Client: My target is the chi subunit of DNA polymerase III from Gammaproteobacteria, part of the bacterial replication machinery.

Its sequence is: MNAIFWILSDQQQAPAHAKAANVTAHIHYACVLAADLYRQNKKLLIGVENQDQAHIVDDWLWQFEADRFIPHNLPGEGPHYGSPVEINWEPSQQRRGCFVNMCQTLPDYVGKLKGVNEWHDFVPNDDVGKAAARERYKLLKQAGFNLTTNQIPDSIV

My starting design is a 76-residue minibinder: SEEERDDELMKEAQKLLEKIAEKIEARGEDDEEALEALVEEFEAEIEEFVEELEARWLRTMMLRYLRNYVERRRER

Predicted structure:
């Protein structure tokens, strides 16, 4: 089971259209990653902390790249077996190979996730977010994940 | 399986939406009334697609995509 921590450097900011919509660089890059995973024909769950965060991510997935169709849904929406990209704050009953973590602390349902072999996480560029990411990194390492870190590319949009 | 059929329908929806976007750009309409009429034409095409495939769950996704695409274009 592999985990990748995507690092937002101190100089990186959300692109202008995300800033105009009050969308953080963290949320924007999560949407970019989700789109890349979808284009690789991977099914994924974006794990969020609550319904309000889920709606923010859902809305931005529709807007961040207007010329791209990224089928995604919230709980209770979409086809019976779910869209390729699902957003939830509770454990999914469906097997998903990719998990994209948006939670500050590891979600309580981590042990209930089925079929995850790619864990994607983030290191935000604020001090609180960095500290929380260090704790997640430590916990995933203790759980036996193979951890790597990658810089988020400077190519924006 | 039903899941595989749903996945294939999403790929067909993607192809249709990409073609619609290409047609919008090729028409190059800057007039709001002409753009609205063009959007209504493509909304009807989406409704026909969804109806023929008995895939109502696609309607909201596809119409929302078209609406957001056009709003982004209007802001250019």
């Amino acid at each position: 089971m592999n985990a990748i921590f995507w690092i937002l450097s101190d100089q990186q900011q959300a692109p202008a259209h995300a800033k105009a919509a009050n969308v953080t660089a963290h949320i924007h890059y999560a949407c970019v990653l989700a789109a890349d995973l979808y284009r690789q024909n991977k099914k994924l769950l974006i794990g969020v902390e609550n319904q309000d965060q889920a709606h923010i991510v859902d809305d931005w997935l529709w807007q961040f790249e207007a010329d791209r169709f990224i089928p995604h849904n919230l709980p209770g929406e979409g086809p019976h077996y779910g869209s390729p990209v699902e957003i939830n704050w509770e454990p999914s009953q469906q097997r998903r190979g990719c998990f994209v973590n948006m939670c500050q602390t590891l979600p309580d349902y981590v042990g209930k996730l089925k079929g995850v072999n790619e864990w994607h996480d983030f290191v935000p560029n604020d001090d609180v977010g960095k500290a929380a990411a260090r704790e997640r990194y430590k916990l995933l390492k203790q759980a036996g994940f193979n951890l790597t870190t990658n810089q988020i590319p400077d190519s924006i949009v | 399986s039903e899941e595989e059929r749903d996945d294939e329908l999403m790929k067909e929806a993607q192809k249709l939406l990409e073609k619609i976007a290409e047609k919008i750009e090729a028409r190059g309409e800057d007039d709001e009334e002409a753009l609205e009429a063009l959007v209504e034409e493509f909304e009807a095409e989406i409704e026909e697609f969804v109806e023929e495939l008995e895939a109502r769950w696609l309607r909201t996704m596809m119409l929302r995509y078209l609406r957001n695409y056009v709003e982004r274009r209007r802001e250019r």

What is the site like?

Consultant: It is largely loop, including target Ala66 to Phe69, Pro71, His72, Pro79 and Tyr81 to Pro84. Helices supply Tyr38, Arg39, Asp58, Asp59, Trp62 and Gln63, and a strand supplies Lys43. The binder meets it with helices 1 and 3. Every verdict on binding comes from a computed interface, so neither structures nor outcomes are measured.

Client: Each step mutates the binder and is compared with the baseline, the best design so far. What does Tyr69→Phe do?

Consultant: It is expected to make little difference, so the baseline stays. Either ring on helix 3 lies against target Ala66 and Asp67, which suggests the hydroxyl adds little.

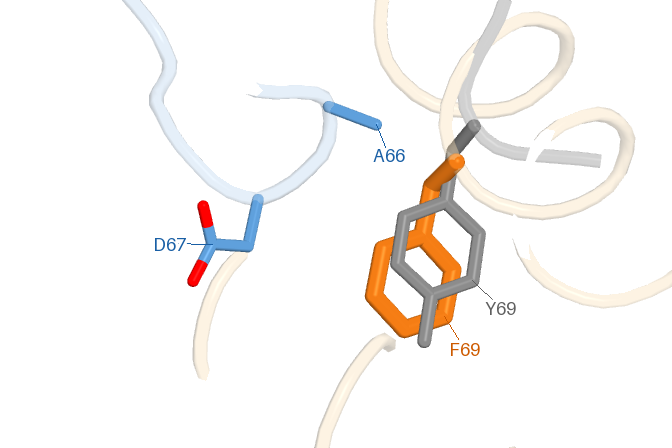
Binder Tyr69→Phe beside target Ala66 and Asp67, with the old side chain gray, the new one orange and target residues blue. In every panel, a dashed line is a polar contact in that particular model; the description keeps to bonds found in a majority of the models.

Client: What about Asp7→Gln + Met61→Asn + Tyr65→Met?

Consultant: That is expected to hurt badly, and it is dropped. Asp7, on helix 1, forms a salt bridge with target Lys43. On helix 3, Met61 touches target Trp62, Phe69 and Pro71, while Tyr65 covers target Asp67 to Phe69. The mutant cannot be placed reliably, and no single mutation can be blamed.

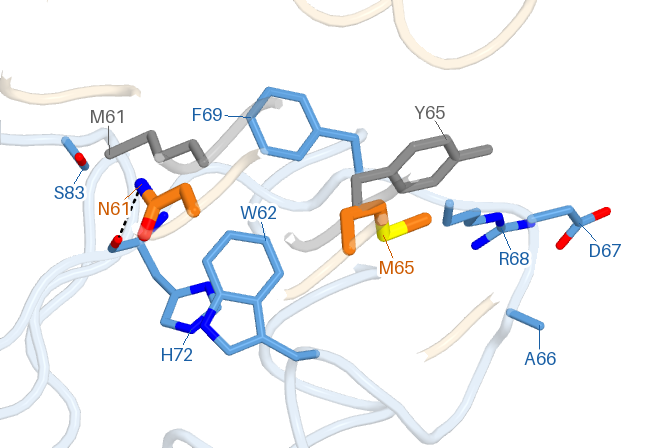
Binder Tyr65→Met and Met61→Asn near target Trp62, Ala66 to Phe69, His72 and Ser83.

Client: And Tyr65→Glu alone?

Consultant: This too is expected to hurt greatly, so Tyr65 stays. The ring's contacts with target Asp67, Arg68 and Phe69 give way to an uncertain binding mode. Losing a broad aromatic face while putting negative charge near target Asp67 is a plausible cause.

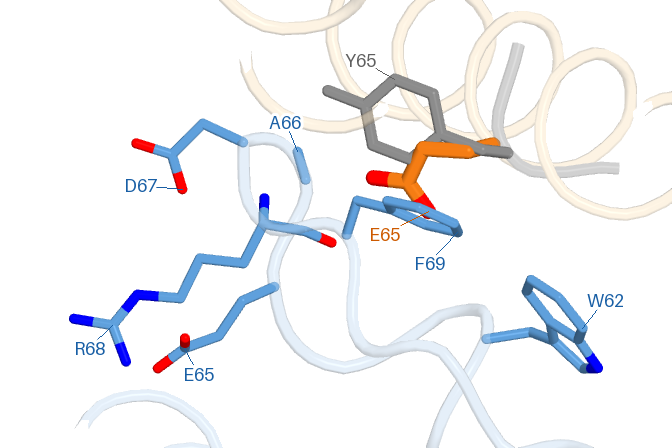
Binder Tyr65→Glu near target Trp62 and Glu65 to Phe69.

Client: How does Met10→Phe fare?

Consultant: It is expected to help, and Phe10 enters the baseline. This helix 1 position touches target Pro71, Pro79, Ser83 and Pro84 before and after. Aromatic rings stack well against prolines, so the gain probably reflects a better fit to the same surface. Binder Gln14 loses its contact with target Phe69 along the way.

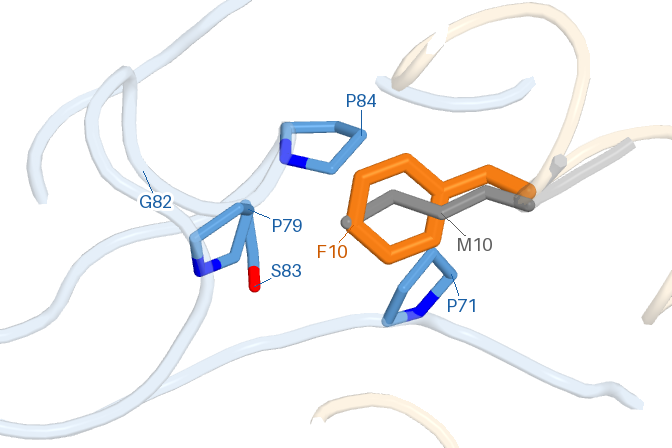
Binder Met10→Phe among target Pro71, Pro79, Gly82, Ser83 and Pro84.

Client: What happens with Gln14→Leu?

Consultant: The swap is expected to hurt, so Gln14 is retained. From helix 1, glutamine hydrogen-bonds to target Tyr38. Leucine reaches target Phe69 but cannot make that bond, and the nonpolar contact apparently fails to compensate.

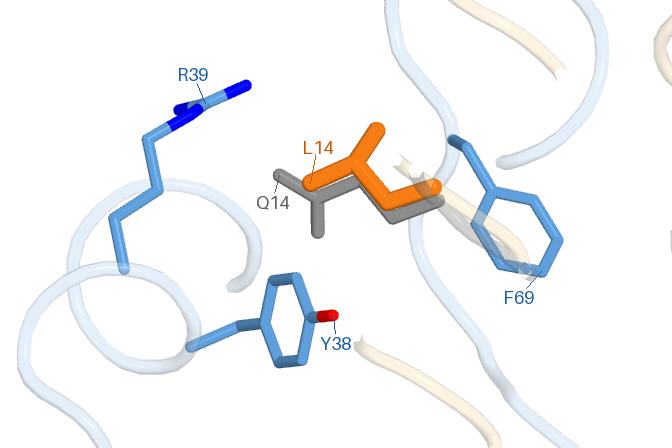
Binder Gln14→Leu near target Tyr38, Arg39 and Phe69.

Client: Does Glu2→Asn change anything?

Consultant: No real change is expected, and it is not adopted. Either residue, at the start of helix 1, rests against target Tyr81, so that contact seems not to need a charge. Binder Tyr65 also loses touch with target Asp67, at no evident cost.

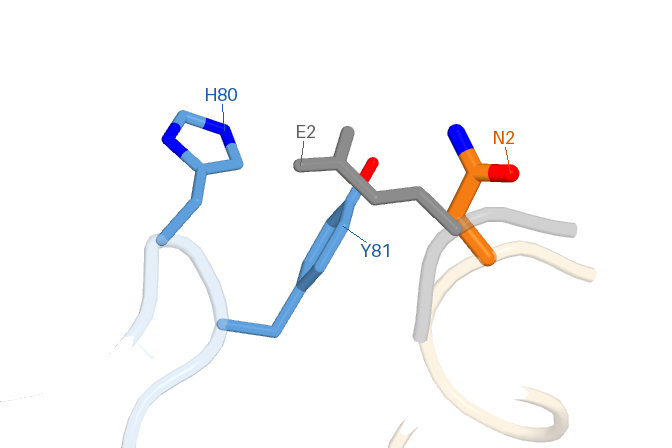
Binder Glu2→Asn beside target His80 and Tyr81.

Client: What of Arg64→Lys?

Consultant: Predicted binding holds about level, and Arg64 stays. This helix 3 arginine forms salt bridges with target Asp58 and Asp59 and leans on target Trp62. Lysine keeps only the tryptophan contact. The salt bridges may be worth little, as is common where water competes for charges.

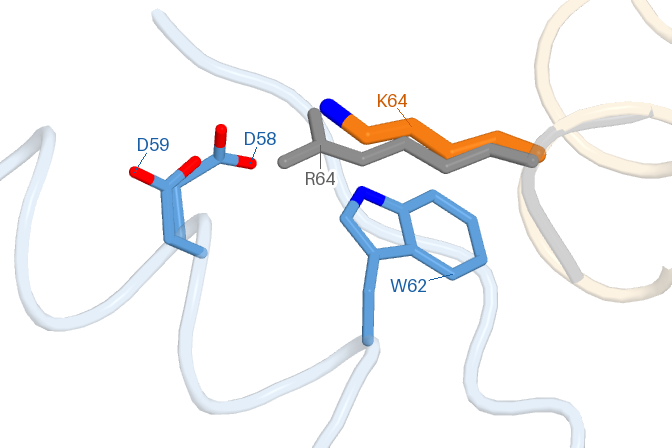
Binder Arg64→Lys near target Asp58, Asp59 and Trp62.

Client: How about Tyr65→Phe?

Consultant: It is expected to help greatly, and Phe65 joins the baseline. The ring keeps target Asp67, Arg68 and Phe69 and adds Trp62 and Ala66. Without its hydroxyl, it may settle more closely against the loop.

On helix 1, binder Gln14 now lies against target Tyr38 and Phe69, and binder Glu18 gains a salt bridge with target Arg39. Binder Arg72 loses its hydrogen bond to the backbone of target Gln63.

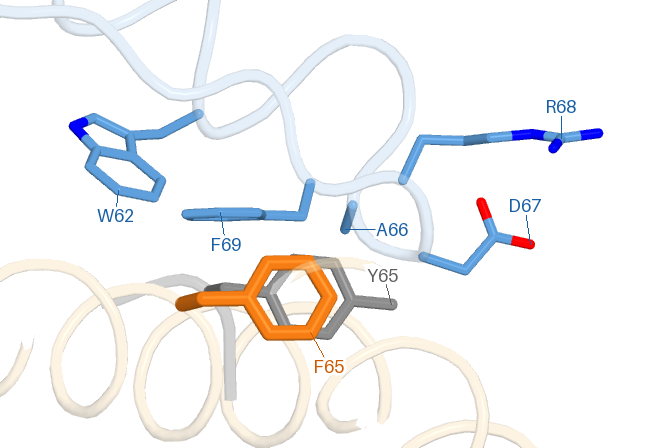
Binder Tyr65→Phe against target Trp62 and Ala66 to Phe69.

Client: What comes of Glu2→Arg + Glu3→Lys + Asp6→Asn?

Consultant: Together they are expected to be neutral, leaving the baseline unchanged. All are early in helix 1. Positions 2 and 3 still touch target Tyr81, while position 6 goes from grazing target Pro79 and Tyr81 to grazing only Tyr81. Salt bridges from binder Glu3 to target Lys43 and binder Glu18 to target Arg39 disappear, so neither looks essential.

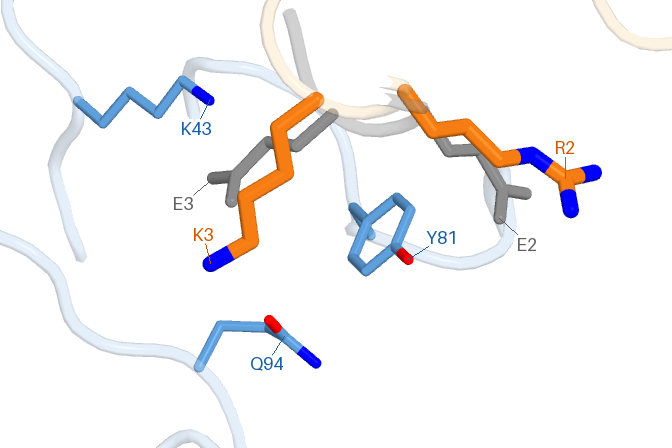
Binder Glu3→Lys and Glu2→Arg near target Lys43, Tyr81 and Gln94.

Client: And Asp7→Phe + Met61→Gln + Arg72→Ser?

Consultant: The combination is expected to help, and all three carry forward. Phe7 trades the salt bridge with target Lys43 for packing against target Tyr38, Asn41, Lys43 and Pro84. Gln61 gives up target Trp62, keeps Phe69 and Pro71, and hydrogen-bonds to Ser83 and the His72 backbone. Ser72, on helix 3, only brushes target Ala66, which arginine rested against.

Binder Lys11 also gains contact with target Tyr38, while binder Arg64 loses its bridge to target Asp58 and binder Tyr69 leaves target Ala66. The broader packing and new hydrogen bonds could each contribute, but the credit cannot be divided.

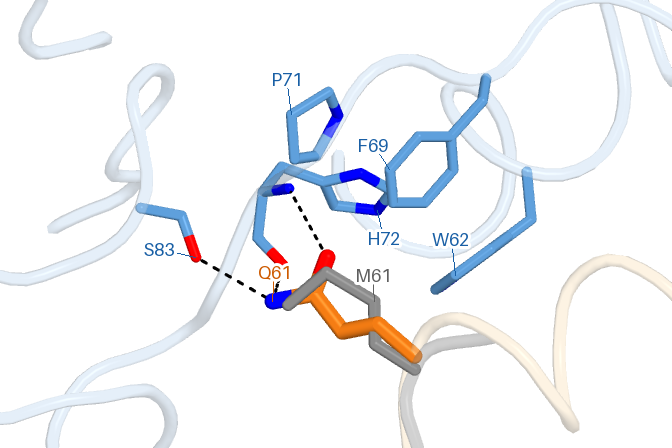
Binder Met61→Gln among target Trp62, Phe69, Pro71, His72 and Ser83.

Client: What does Glu3→Arg + Phe65→Met + Tyr69→Leu give?

Consultant: Expect it to hurt severely, so it is set aside. In the baseline, Glu3 pairs with target Lys43 and touches Tyr81, Phe65 covers target Asp67 to Phe69, and Tyr69 meets target Asp67. The mutant has no trustworthy placement. Losing the ring at 65 is a suspect, given the earlier steps, but is not isolated here.

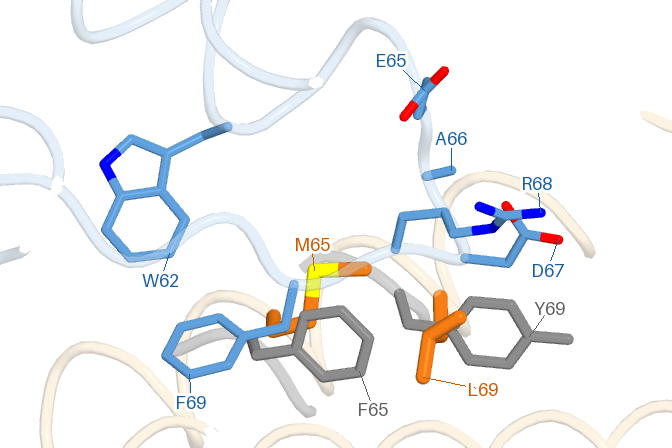
Binder Phe65→Met and Tyr69→Leu near target Trp62 and Glu65 to Phe69.

Client: What about Glu18→Gln?

Consultant: That is expected to hurt, and Glu18 remains. In the current baseline, it lies against target Arg68 and hydrogen-bonds to the backbone of target Phe69. Glutamine merely grazes target Asp67, and binder Gln14 loses target Phe69 too. The negative charge may help hold this side chain by the arginine and the backbone NH.

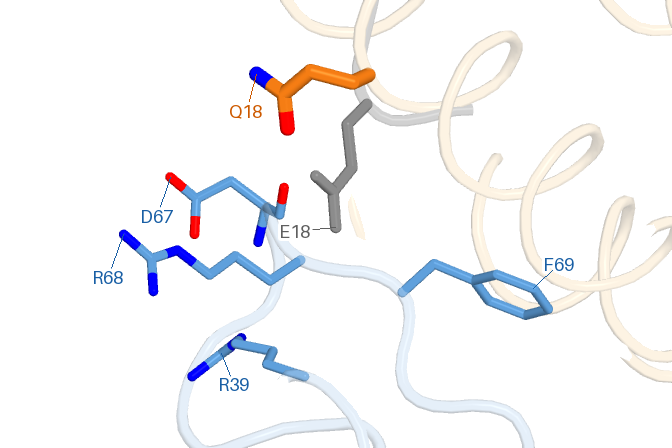
Binder Glu18→Gln near target Arg39, Asp67, Arg68 and Phe69.

Client: How does Gln14→Met compare?

Consultant: It is expected to hurt a great deal, so Gln14 stays. Methionine keeps target Phe69 but loses both the hydrogen bond and the packing with Tyr38. Binder Lys11 also leaves target Tyr38, and binder Glu18 loses target Arg68 and Phe69. New contacts from binder Glu2, Ala55 and Trp57 to target Tyr81, Pro79 and Asn73, respectively, do not compensate. As with leucine, the missing polar tip is the likely cause.

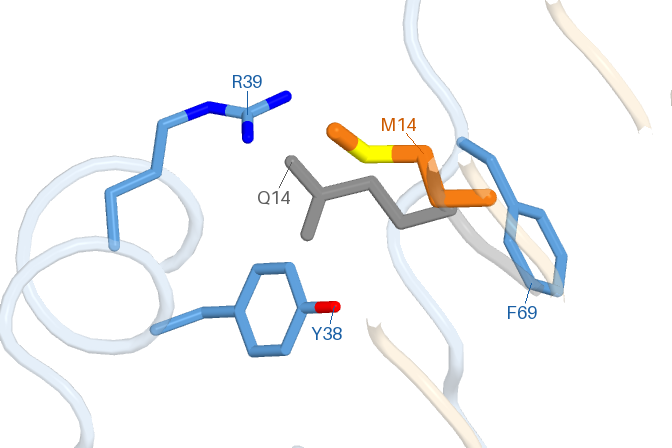
Binder Gln14→Met near target Tyr38, Arg39 and Phe69.

Client: And Asp6→Glu + Gln14→Leu + Phe65→Trp?

Consultant: The set is expected to hurt heavily and is discarded. Glu6 now lies against target Pro79 and Tyr81, bonding to the latter's backbone. Trp65 keeps target Asp67 and Phe69 and hydrogen-bonds to the Ala66 and Arg68 backbone. Leu14 touches target Arg39 and Phe69 but abandons Tyr38, as do binder Phe7 and Lys11.

Added hydrogen bonds evidently guarantee nothing. Leu14 is already unfavorable alone, so tryptophan's own effect is unclear.

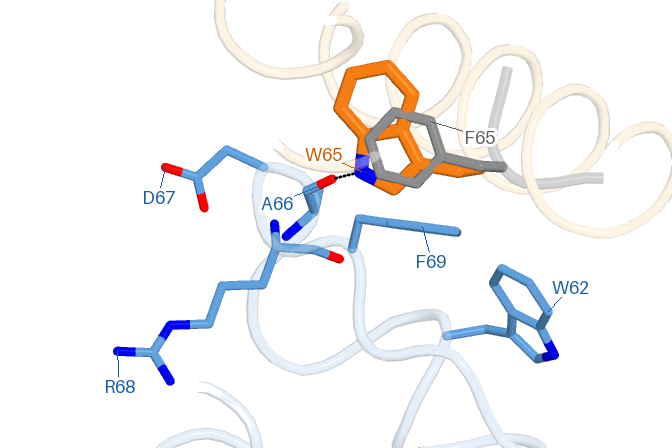
Binder Phe65→Trp against target Trp62 and Ala66 to Phe69.

Client: What does Arg64→Trp do?

Consultant: It is expected neither to help nor to hurt, so Arg64 stays. Tryptophan loses the salt bridge to target Asp59 but still meets target Trp62. Every residue tried here keeps that contact, which may matter more than charge.

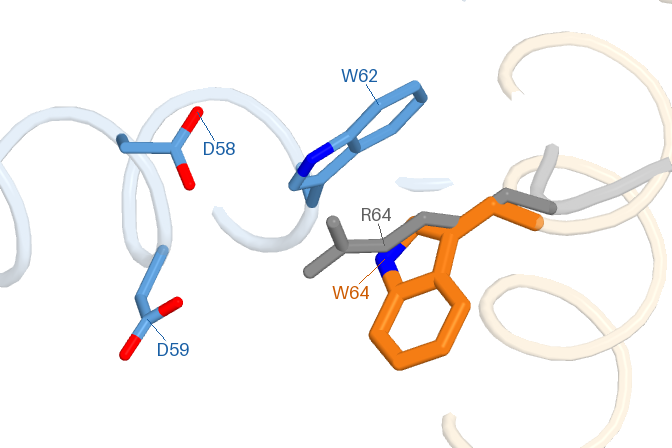
Binder Arg64→Trp near target Asp58, Asp59 and Trp62.

Client: And Asp6→Asn by itself?

Consultant: The prediction hardly moves, and Asp6 remains. Aspartate just skims target Pro79 and Tyr81, and asparagine skims only Tyr81, so there seems little to lose.

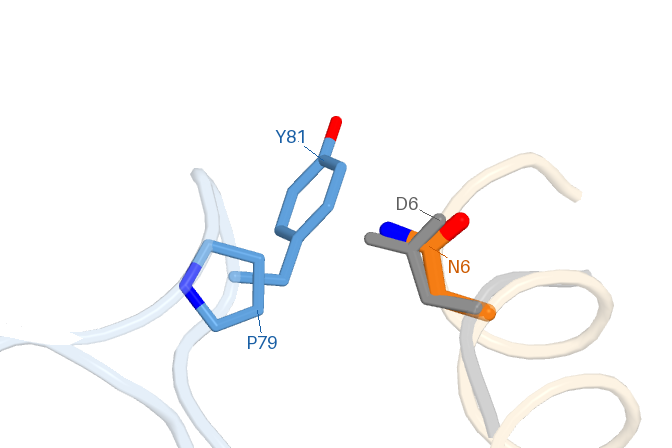
Binder Asp6→Asn near target Pro79 and Tyr81.

Client: What about Gln14→Glu?

Consultant: Binding is expected to stay much the same, and the baseline stands. Glutamate preserves the hydrogen bond to target Tyr38 and the packing against Tyr38 and Phe69. Unlike leucine and methionine, it shares glutamine's shape and has an oxygen that can accept a bond from the tyrosine hydroxyl, which probably explains the tolerance.

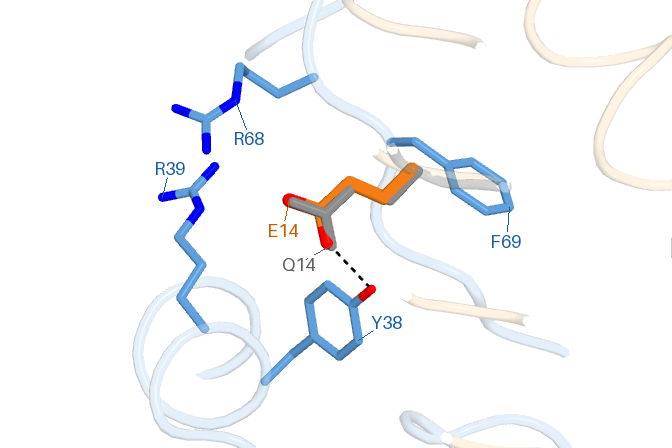
Binder Gln14→Glu near target Tyr38, Arg39, Arg68 and Phe69.

Client: Which design is best overall?

Consultant: The one carrying Asp7→Phe + Met10→Phe + Met61→Gln + Tyr65→Phe + Arg72→Ser. It is predicted to bind far better than the start, with a confidently modelled interface.

Its sequence is: SEEERDFELFKEAQKLLEKIAEKIEARGEDDEEALEALVEEFEAEIEEFVEELEARWLRTQMLRFLRNYVESRRER

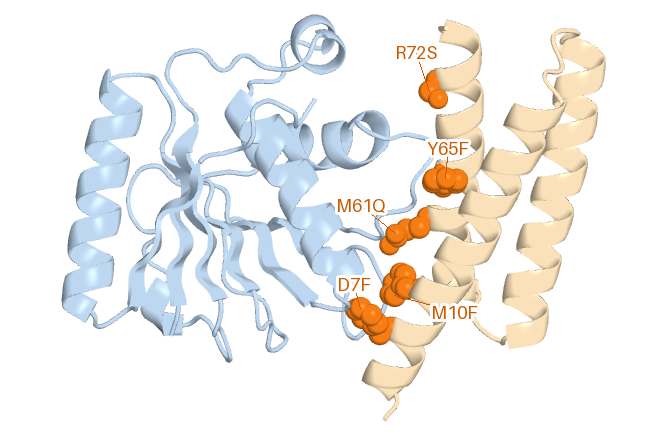
The whole final complex, with the target pale blue, the binder pale orange and side chains that differ from the start as orange spheres.

Client: So what does this target want from a binder?

Consultant: The predictions favor phenylalanine at binder position 65, against target Asp67 to Phe69, and at 10, among the target's prolines. They favor glutamine or glutamate at 14, hydrogen-bonding to target Tyr38, and glutamate at 18, by target Arg68 and the Phe69 backbone. Phe7 near target Tyr38 and Gln61 reaching target His72 and Ser83 are favored only as a package with Ser72.

Binder positions 2, 3, 6 and 64 tolerate changes of charge, and 69 accepts either tyrosine or phenylalanine. The predictions argue against leucine or methionine at 14, glutamine at 18 and glutamate at 65. Methionine and tryptophan at 65 appear only in unfavorable combinations, so phenylalanine is the best-supported choice there.